A phenylalanine, flanked by leucine and glutamate on a helix, is the landmark of this site on Pseudomonas ribosomal RNA small subunit methyltransferase D. Another helix and several polar loops lie nearby. All structures and binding effects here are computed predictions, not experimental findings.

The target sequence is: MFNWLAPYIAGARVLDVFTGSGALFFEALSRGASMGLALDSNAAAIASLRQNLNALNCTSGQVAQTDALRHLETATASPFDLVFLDPPFHQGLLASACTLLETQGWLAETAWIYTESETPPSTTGLPGSWRLHREKKAGQVYYALWQRG

The starting design, a helical minibinder of 64 residues, is: ESRIDFLERQLPRFLPGFRRLLPAVERLAIRNGVSPETLSEVISRFFRGVFRRQAERIEAARRQ

In silico complex, binder last:
């Protein structure tokens, strides 16, 4: 999975929209992302991630406790080169997040979007500028890498 | 369903993410000159969070 992303991490501005444990977020930072922002609504998860960032002296990463869709809709956006979308299962969040990323200024002119989902990747309901670059199914999970621009 | 059976069924679902997380944290610790004691504290904090979340799910399932 990160073999797909390896060419694009170094120097990238990275957004992890549903960070959870922070696995993708820390992987990107460890591989030389210029900065990373990770979002999660769970206060304890964010507090733990922030404590670990501080303990690791990692100044390139930031975390925020927030509802992801509200953040994408209302916060002051800046463009990101690489975005991770691993929403919680069965809550219908993926299409809305993709639309907000495209329409609210969260994506650089050329950007990569990585998605994990329980449904096959489809351009239906996704921004028209996104093209499916890589896809894989493993077990019940569909992995996709989308290119914008 | 017992606590042990539930945990055994859930471990494979989160373990791959954790396997990725540990080497990433180690790389950051080495790069930033973080002491072995601090690295151990960081790793322990990730472990406690994972197990606490699983224990909470087990208790919620038992109540329903």
């Amino acid at each position: 999975m990160f073999n797909w992303l390896a060419p694009y991490i170094a120097g990238a501005r990275v957004l992890d929209v549903f960070t959870g444990s922070g696995a993708l977020f820390f992987e990107a930072l460890s591989r030389g992302a210029s900065m990373g922002l990770a979002l999660d609504s769970n206060a304890a998860a964010i507090a733990s991630l922030r404590q670990n960032l501080n303990a690791l002296n990692c100044t390139s990463g930031q975390v925020a406790q927030t509802d992801a869709l509200r953040h994408l809709e209302t916060a002051t956006a800046s463009p990101f080169d690489l975005v991770f979308l691993d929403p919680p299962f069965h809550q219908g969040l993926l299409a809305s997040a993709c639309t907000l990323l495209e329409t609210q200024g969260w994506l650089a002119e050329t950007a990569w979007i990585y998605t994990e989902s329980e449904t096959p990747p489809s351009t239906t309901g996704l921004p028209g500028s996104w093209r499916l670059h890589r896809e894989k199914k493993a077990g019940q999970v569909y992995y996709a890498l989308w290119q914008r621009g | 369903e017992s606590r042990i059976d539930f945990l055994e069924r859930q471990l494979p679902r989160f373990l791959p993410g954790f396997r990725r997380l540990l080497p990433a944290v180690e790389r950051l610790a080495i790069r930033n000159g973080v002491s072995p004691e601090t690295l151990s504290e960081v790793i322990s904090r990730f472990f406690r969070g994972v197990f606490r979340r699983q224990a909470e799910r087990i208790e919620a399932a038992r109540r329903q």

Each step mutates the current lead, initially this starting design, and is compared with it.

## Step 1: positions 20 and 27

Should arginine 20 to proline with arginine 27 to tyrosine be a priority? No, predicted binding falls sharply. The binder's Arg20 rests against target Glu27, while its Arg27 forms a salt bridge to that glutamate and a hydrogen bond to target Ser30. The replacements only graze these partners, and neighboring contacts loosen too. Proline may distort the binder's second helix, though the mutations are not tested separately.

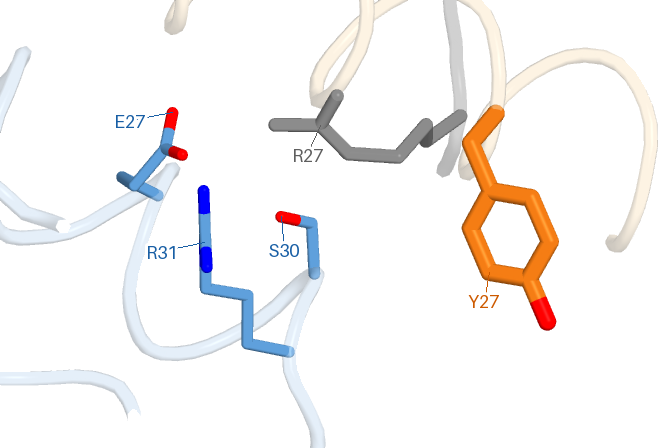
Arginine 27 to tyrosine near target Glu27, Ser30 and Arg31, with the old side chain gray, the new one orange and target residues blue. Each close-up shows one of several predicted models, with close polar atoms joined by dashes; the description keeps to bonds found in a majority of the models.

## Step 2: positions 49 and 51

Suppose glycine 49 becomes leucine and phenylalanine 51 becomes glutamate: what happens to binding? It is predicted to improve, and both mutations enter the current lead. Gly49, on the binder's third helix, has no lasting target contact, whereas leucine reaches the target's Ser21, Ala45 and Leu49. Position 51 stays off the interface. The new hydrophobic packing is the likelier explanation, although glutamate could help indirectly.

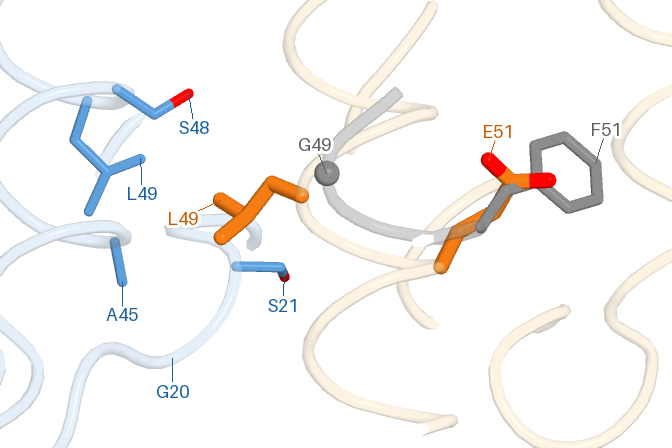
Glycine 49 to leucine and phenylalanine 51 to glutamate, with target Ser21, Ala45 and Leu49.

## Step 3: positions 7 and 25

How would you categorise leucine 7 to isoleucine with valine 25 to isoleucine? As roughly neutral for predicted affinity, so the lead stands. Binder position 7, on the first helix, stays clear of the target. Ile25 keeps valine's contact with target Leu56 and adds target Phe26, without evident benefit.

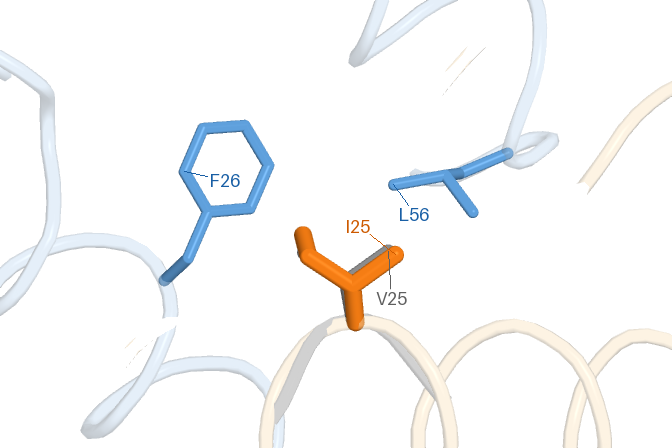
Valine 25 to isoleucine beside target Phe26 and Leu56.

## Step 4: positions 31 and 56

Do arginine 31 to lysine and glutamate 56 to methionine raise or lower binding? Predicted binding is essentially unchanged, and neither is kept. The binder's Arg31 hydrogen bonds to the backbone of target Leu29 and Ser30. Lysine loses these bonds, which suggests they are dispensable. Met56, like the glutamate, only brushes target Asn42.

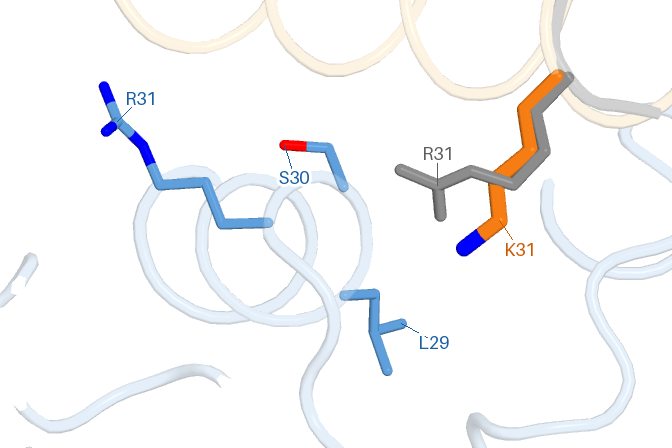
Arginine 31 to lysine near target Leu29 and Ser30.

## Step 5: positions 24 and 46

Is binding lost with alanine 24 to lysine and phenylalanine 46 to histidine? Yes, the prediction is far worse, with no reliable bound arrangement. In the lead, binder Ala24 sits against target Glu27, and binder Phe46 against target Phe26, Leu49 and Asn52. Lysine may crowd the first spot, or histidine may be too polar for the second.

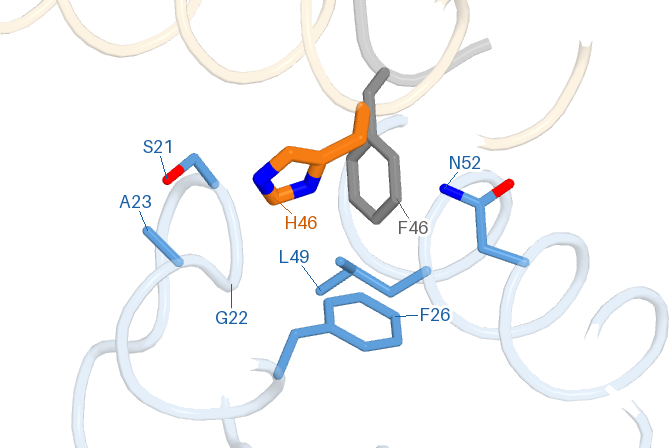
Phenylalanine 46 to histidine among target Phe26, Leu49 and Asn52.

## Step 6: positions 20 and 24

Is arginine 20 to lysine with alanine 24 to valine worth making first? There is no particular reason, as predicted binding holds level and the lead stays. Lys20 gives up arginine's packing, now against target Phe2 and Leu24, and skims target Met1. Val24 touches target Phe26 as well as Glu27, while binder Leu21 and Leu28 lose Phe26. A small nonpolar residue appears to fit at 24, with some rearrangement.

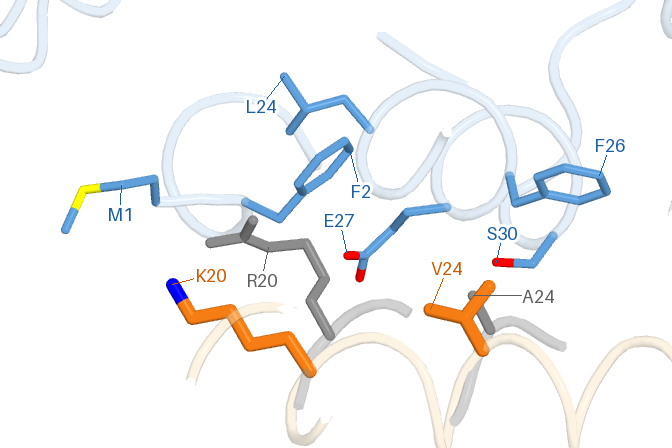
Arginine 20 to lysine and alanine 24 to valine, with target Met1, Phe2, Leu24, Phe26 and Glu27.

## Step 7: positions 20 and 27

What if arginine 20 becomes aspartate and arginine 27 becomes methionine? Little change in binding is expected, and the lead remains. Asp20 loses its hold on target Phe2 and Leu24. Met27 still leans on target Ser30, shedding the salt bridge and hydrogen bond but also a like-charge encounter with target Arg31. Neither arginine seems essential, so step 1 more likely reflects the proline or tyrosine introduced.

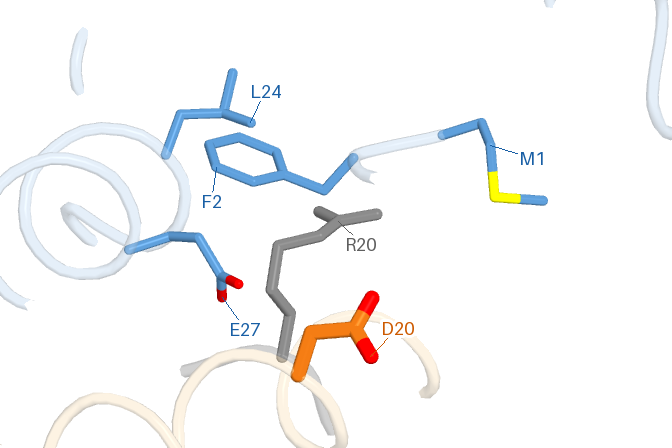
Arginine 20 to aspartate near target Phe2, Leu24 and Glu27.

## Step 8: positions 24 and 42

Does alanine 24 to glutamate with valine 42 to leucine enhance or reduce affinity? It greatly reduces predicted affinity, leaving no convincing complex. Glutamate would put a negative charge beside target Glu27, where alanine fits closely. Leucine could also disturb the fit of binder Val42 against target Asn52 and Leu56.

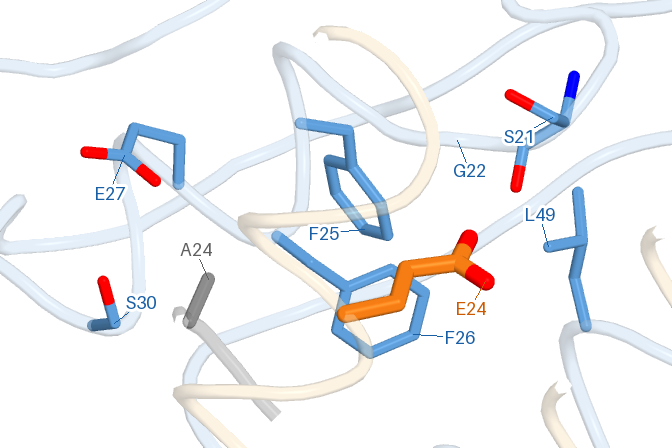
Alanine 24 to glutamate, laid onto the earlier design's pose, near target Phe26 and Glu27.

## Step 9: positions 28 and 31

Where does binding go with leucine 28 to proline and arginine 31 to histidine? Steeply down in the prediction, which settles on no dependable pose. Binder Leu28 nestles among target Phe26, Leu29, Ser30 and Leu56. Proline would remove much of that packing and strain the helix. It is the stronger suspect, since losing Arg31's backbone bonds is tolerated in step 4.

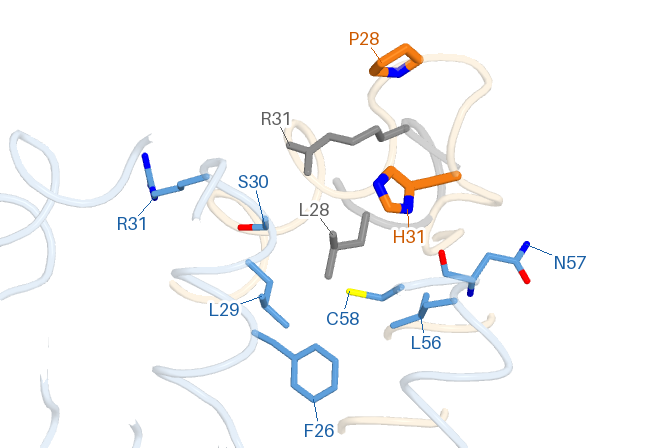
Leucine 28 to proline and arginine 31 to histidine, laid onto the earlier design's pose, near target Phe26, Leu29, Ser30 and Leu56.

## Step 10: positions 44 and 56

Do serine 44 to alanine and glutamate 56 to aspartate cost any binding? No, predicted binding is preserved, and the lead is unchanged. Binder position 44 makes no lasting contact either way, and the shorter Asp56 gives up only a faint touch on target Asn42.

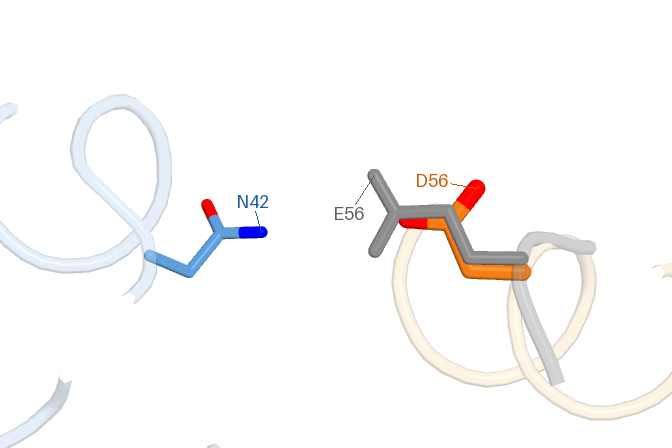
Glutamate 56 to aspartate near target Asn42.

## Step 11: positions 32 and 45

Should asparagine 32 to glutamate with arginine 45 to histidine move up the queue? No, predicted binding drops heavily. Binder Asn32 hydrogen bonds to the backbone of target Leu56 and Asn57, and binder Arg45 to target Gln51 and Asn52. Both replacements stay in contact but lose those bonds. Glutamate cannot donate as an amide does, and histidine lacks arginine's reach, so either could account for the drop.

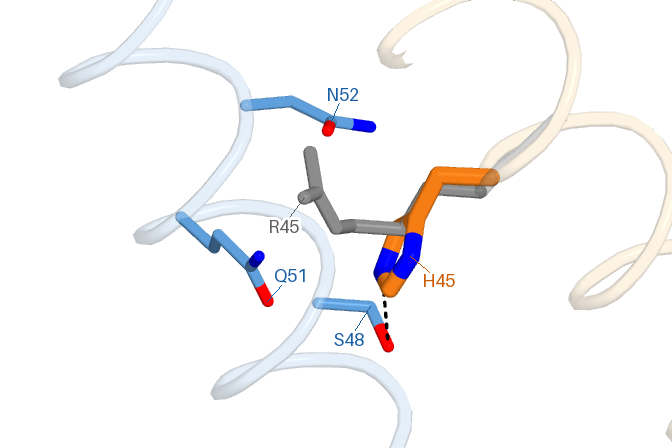
Arginine 45 to histidine beside target Ser48, Gln51 and Asn52.

## Step 12: positions 46 and 49

Suppose phenylalanine 46 becomes tyrosine and leucine 49 becomes phenylalanine: how does binding respond? It is predicted to weaken. Tyr46 gains hydrogen bonds to target Asn52 and the backbone of target Ser21, and Phe49 still meets target Ser21 and Ala45. Both, however, lose the target's Leu49. The bulkier pair may fit this hydrophobic patch less snugly.

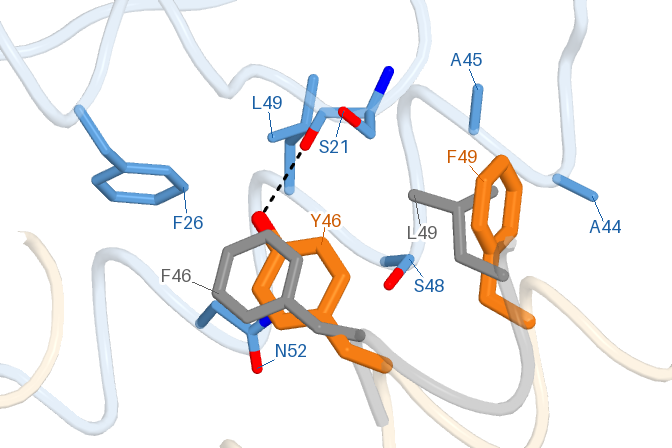
Phenylalanine 46 to tyrosine and leucine 49 to phenylalanine, with target Ser21, Phe26, Ala45, Leu49 and Asn52.

## Step 13: positions 53 and 56

What category fits arginine 53 to valine with glutamate 56 to lysine? Neutral for predicted affinity, so neither is adopted. Binder position 53 trades a salt bridge with target Asp40 for packing on target Gly20, apparently an even exchange. Lys56 skims target Asn42 just as glutamate does.

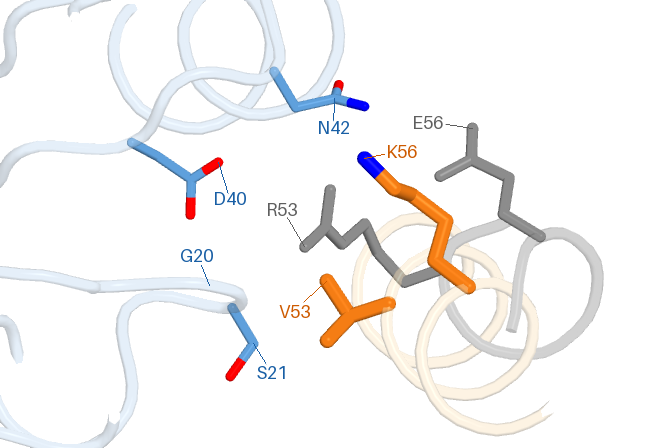
Arginine 53 to valine and glutamate 56 to lysine, with target Gly20, Asp40 and Asn42.

## Step 14: positions 46 and 56

Is binding increased or decreased by phenylalanine 46 to alanine with glutamate 56 to phenylalanine? Neither, in the prediction, and the lead carries on. Ala46 loses the ring's packing on target Phe26 and Leu49. Meanwhile Phe56 finds target Pro88, and binder Val42 gains a backbone hydrogen bond to target Asn52. Either these gains compensate, or the ring matters less than its contacts suggest.

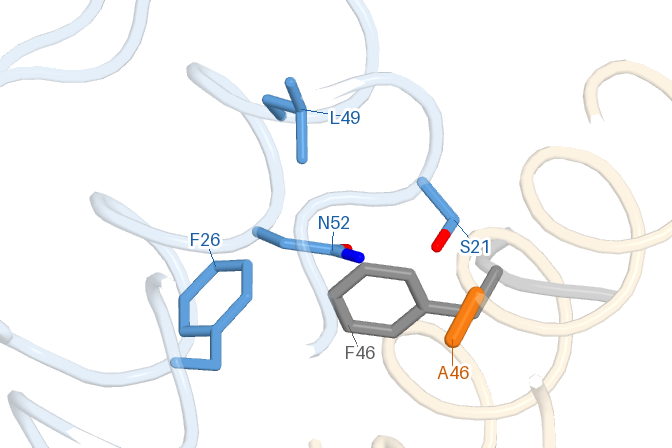
Phenylalanine 46 to alanine among target Phe26, Leu49 and Asn52.

## Step 15: positions 24 and 42

Does binding suffer with alanine 24 to lysine and valine 42 to serine? Yes, severely in the prediction, with no trustworthy pose. Serine would weaken valine's nonpolar contact with target Leu56. Lysine might seem a match for target Glu27, but every pair placing a long, charged residue at binder position 24 has fared badly. That hints at limited room, though the accompanying mutations may contribute.

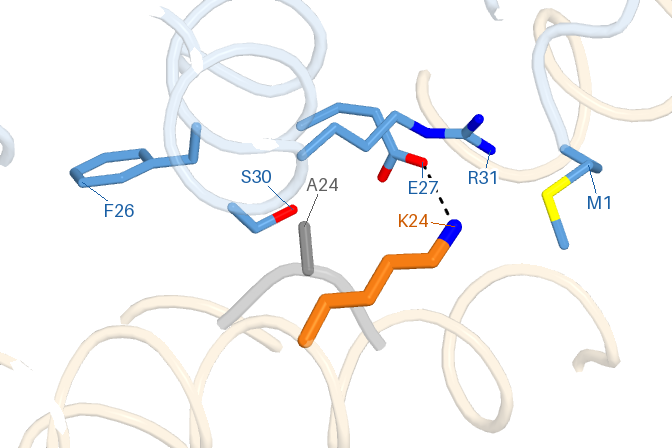
Alanine 24 to lysine near target Phe26, Glu27 and Ser30.

## Step 16: positions 38 and 42

Does threonine 38 to tyrosine with valine 42 to isoleucine deserve priority? No, predicted binding falls. Binder Thr38 rests on target Ala55, a contact tyrosine abandons. Ile42 keeps target Leu56 but swaps target Asn52 for Ala55. This stretch of the third helix may favor compact side chains.

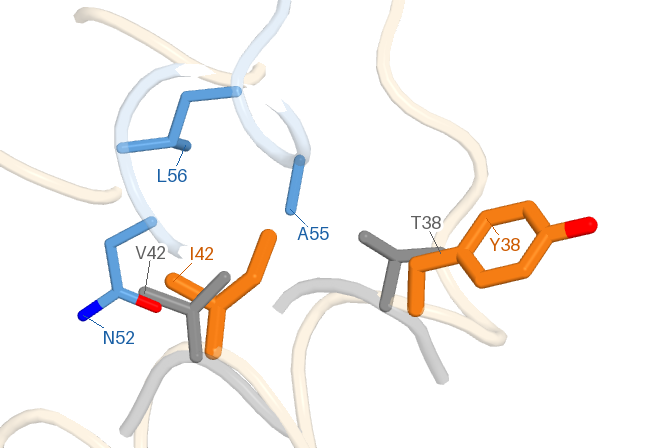
Valine 42 to isoleucine and threonine 38 to tyrosine, with target Asn52, Ala55 and Leu56.

## Step 17: positions 52 and 56

What would follow from arginine 52 to glutamine and glutamate 56 to arginine? Little change in predicted binding, so the lead holds. Gln52 loses only a glancing contact with target Ala44, and Arg56 still just brushes target Asn42. Both binder positions seem peripheral.

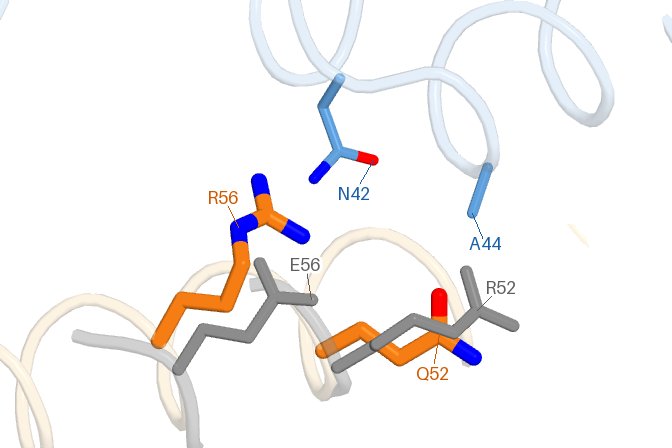
Glutamate 56 to arginine and arginine 52 to glutamine, with target Asn42 and Ala44.

## Step 18: positions 17 and 53

How should glycine 17 to glutamate with arginine 53 to histidine be categorised? As enhancing predicted affinity, and both join the current lead. Binder Gly17 hardly reaches target Ala23, whereas glutamate hydrogen bonds to target Ser21 and may also steady the second helix. His53 exchanges the salt bridge to target Asp40 for packing on target Gly20. A similar exchange brings no gain in step 13, which points toward Glu17 without isolating it.

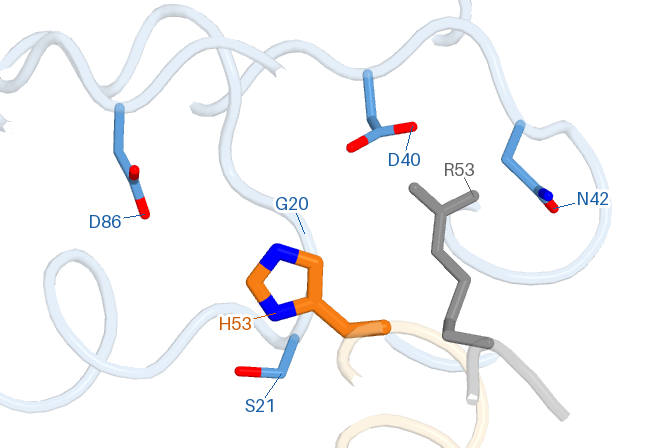
Arginine 53 to histidine near target Gly20, Ser21 and Asp40.

## Step 19: positions 25 and 50

Do valine 25 to isoleucine and valine 50 to serine increase or decrease binding? Predicted binding decreases, and both are dropped. Binder Val25 sits against target Leu56 and binder Val50 against target Ser21, and the replacements barely keep those contacts. Ile25 is tolerated in step 3, so serine is the likelier cause, although the lead has changed since then.

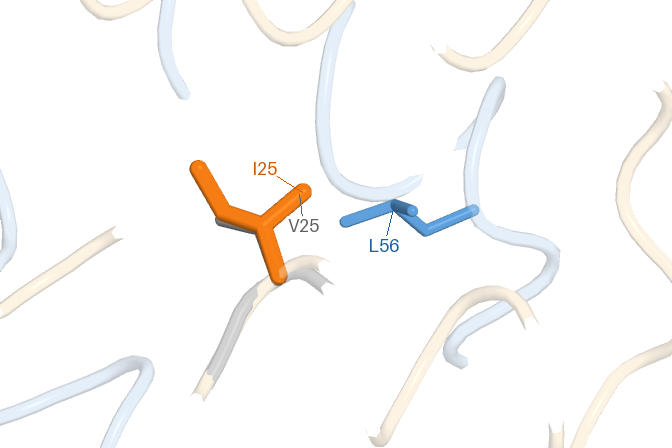
Valine 25 to isoleucine beside target Leu56.

## What this target wants

The best design is the lead from step 18, which adds Glu17, Leu49, Glu51 and His53 to the start. Its predicted binding is far better than the starting design's, and its modelled interface is confident.

Its sequence is: ESRIDFLERQLPRFLPEFRRLLPAVERLAIRNGVSPETLSEVISRFFRLVERHQAERIEAARRQ

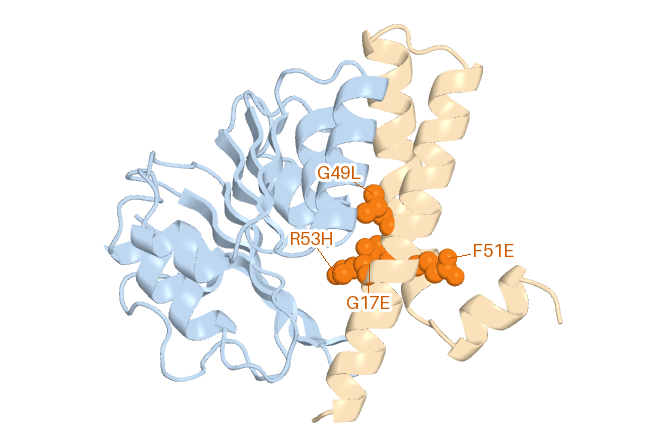
The whole final complex, with the target pale blue, the binder pale orange and side chains that differ from the start as orange spheres.

Because the mutations come in pairs, preferences at single positions are inferences. The predictions favor a nonpolar core on the binder's second and third helices: Leu28 against target Phe26 and Leu56, valines at 25 and 42 against target Leu56, Leu49 against target Ala45 and Leu49, and Val50 against target Ser21. Binder position 24 suits alanine or valine, and 38 a compact threonine. Phe46 fits beside target Phe26, though it may be replaceable.

Around that core, they favor hydrogen bonds from binder Asn32 to the backbone of target Leu56 and Asn57, from binder Arg45 to target Asn52, and from binder Glu17 to target Ser21. Binder positions 20, 27, 31, 52, 53 and 56 tolerate some substitution.

The predictions argue against proline in the second helix, long charged residues at 24, extra bulk at 38, 42 or the 46 and 49 pair, and serine in place of the valines at 42 and 50.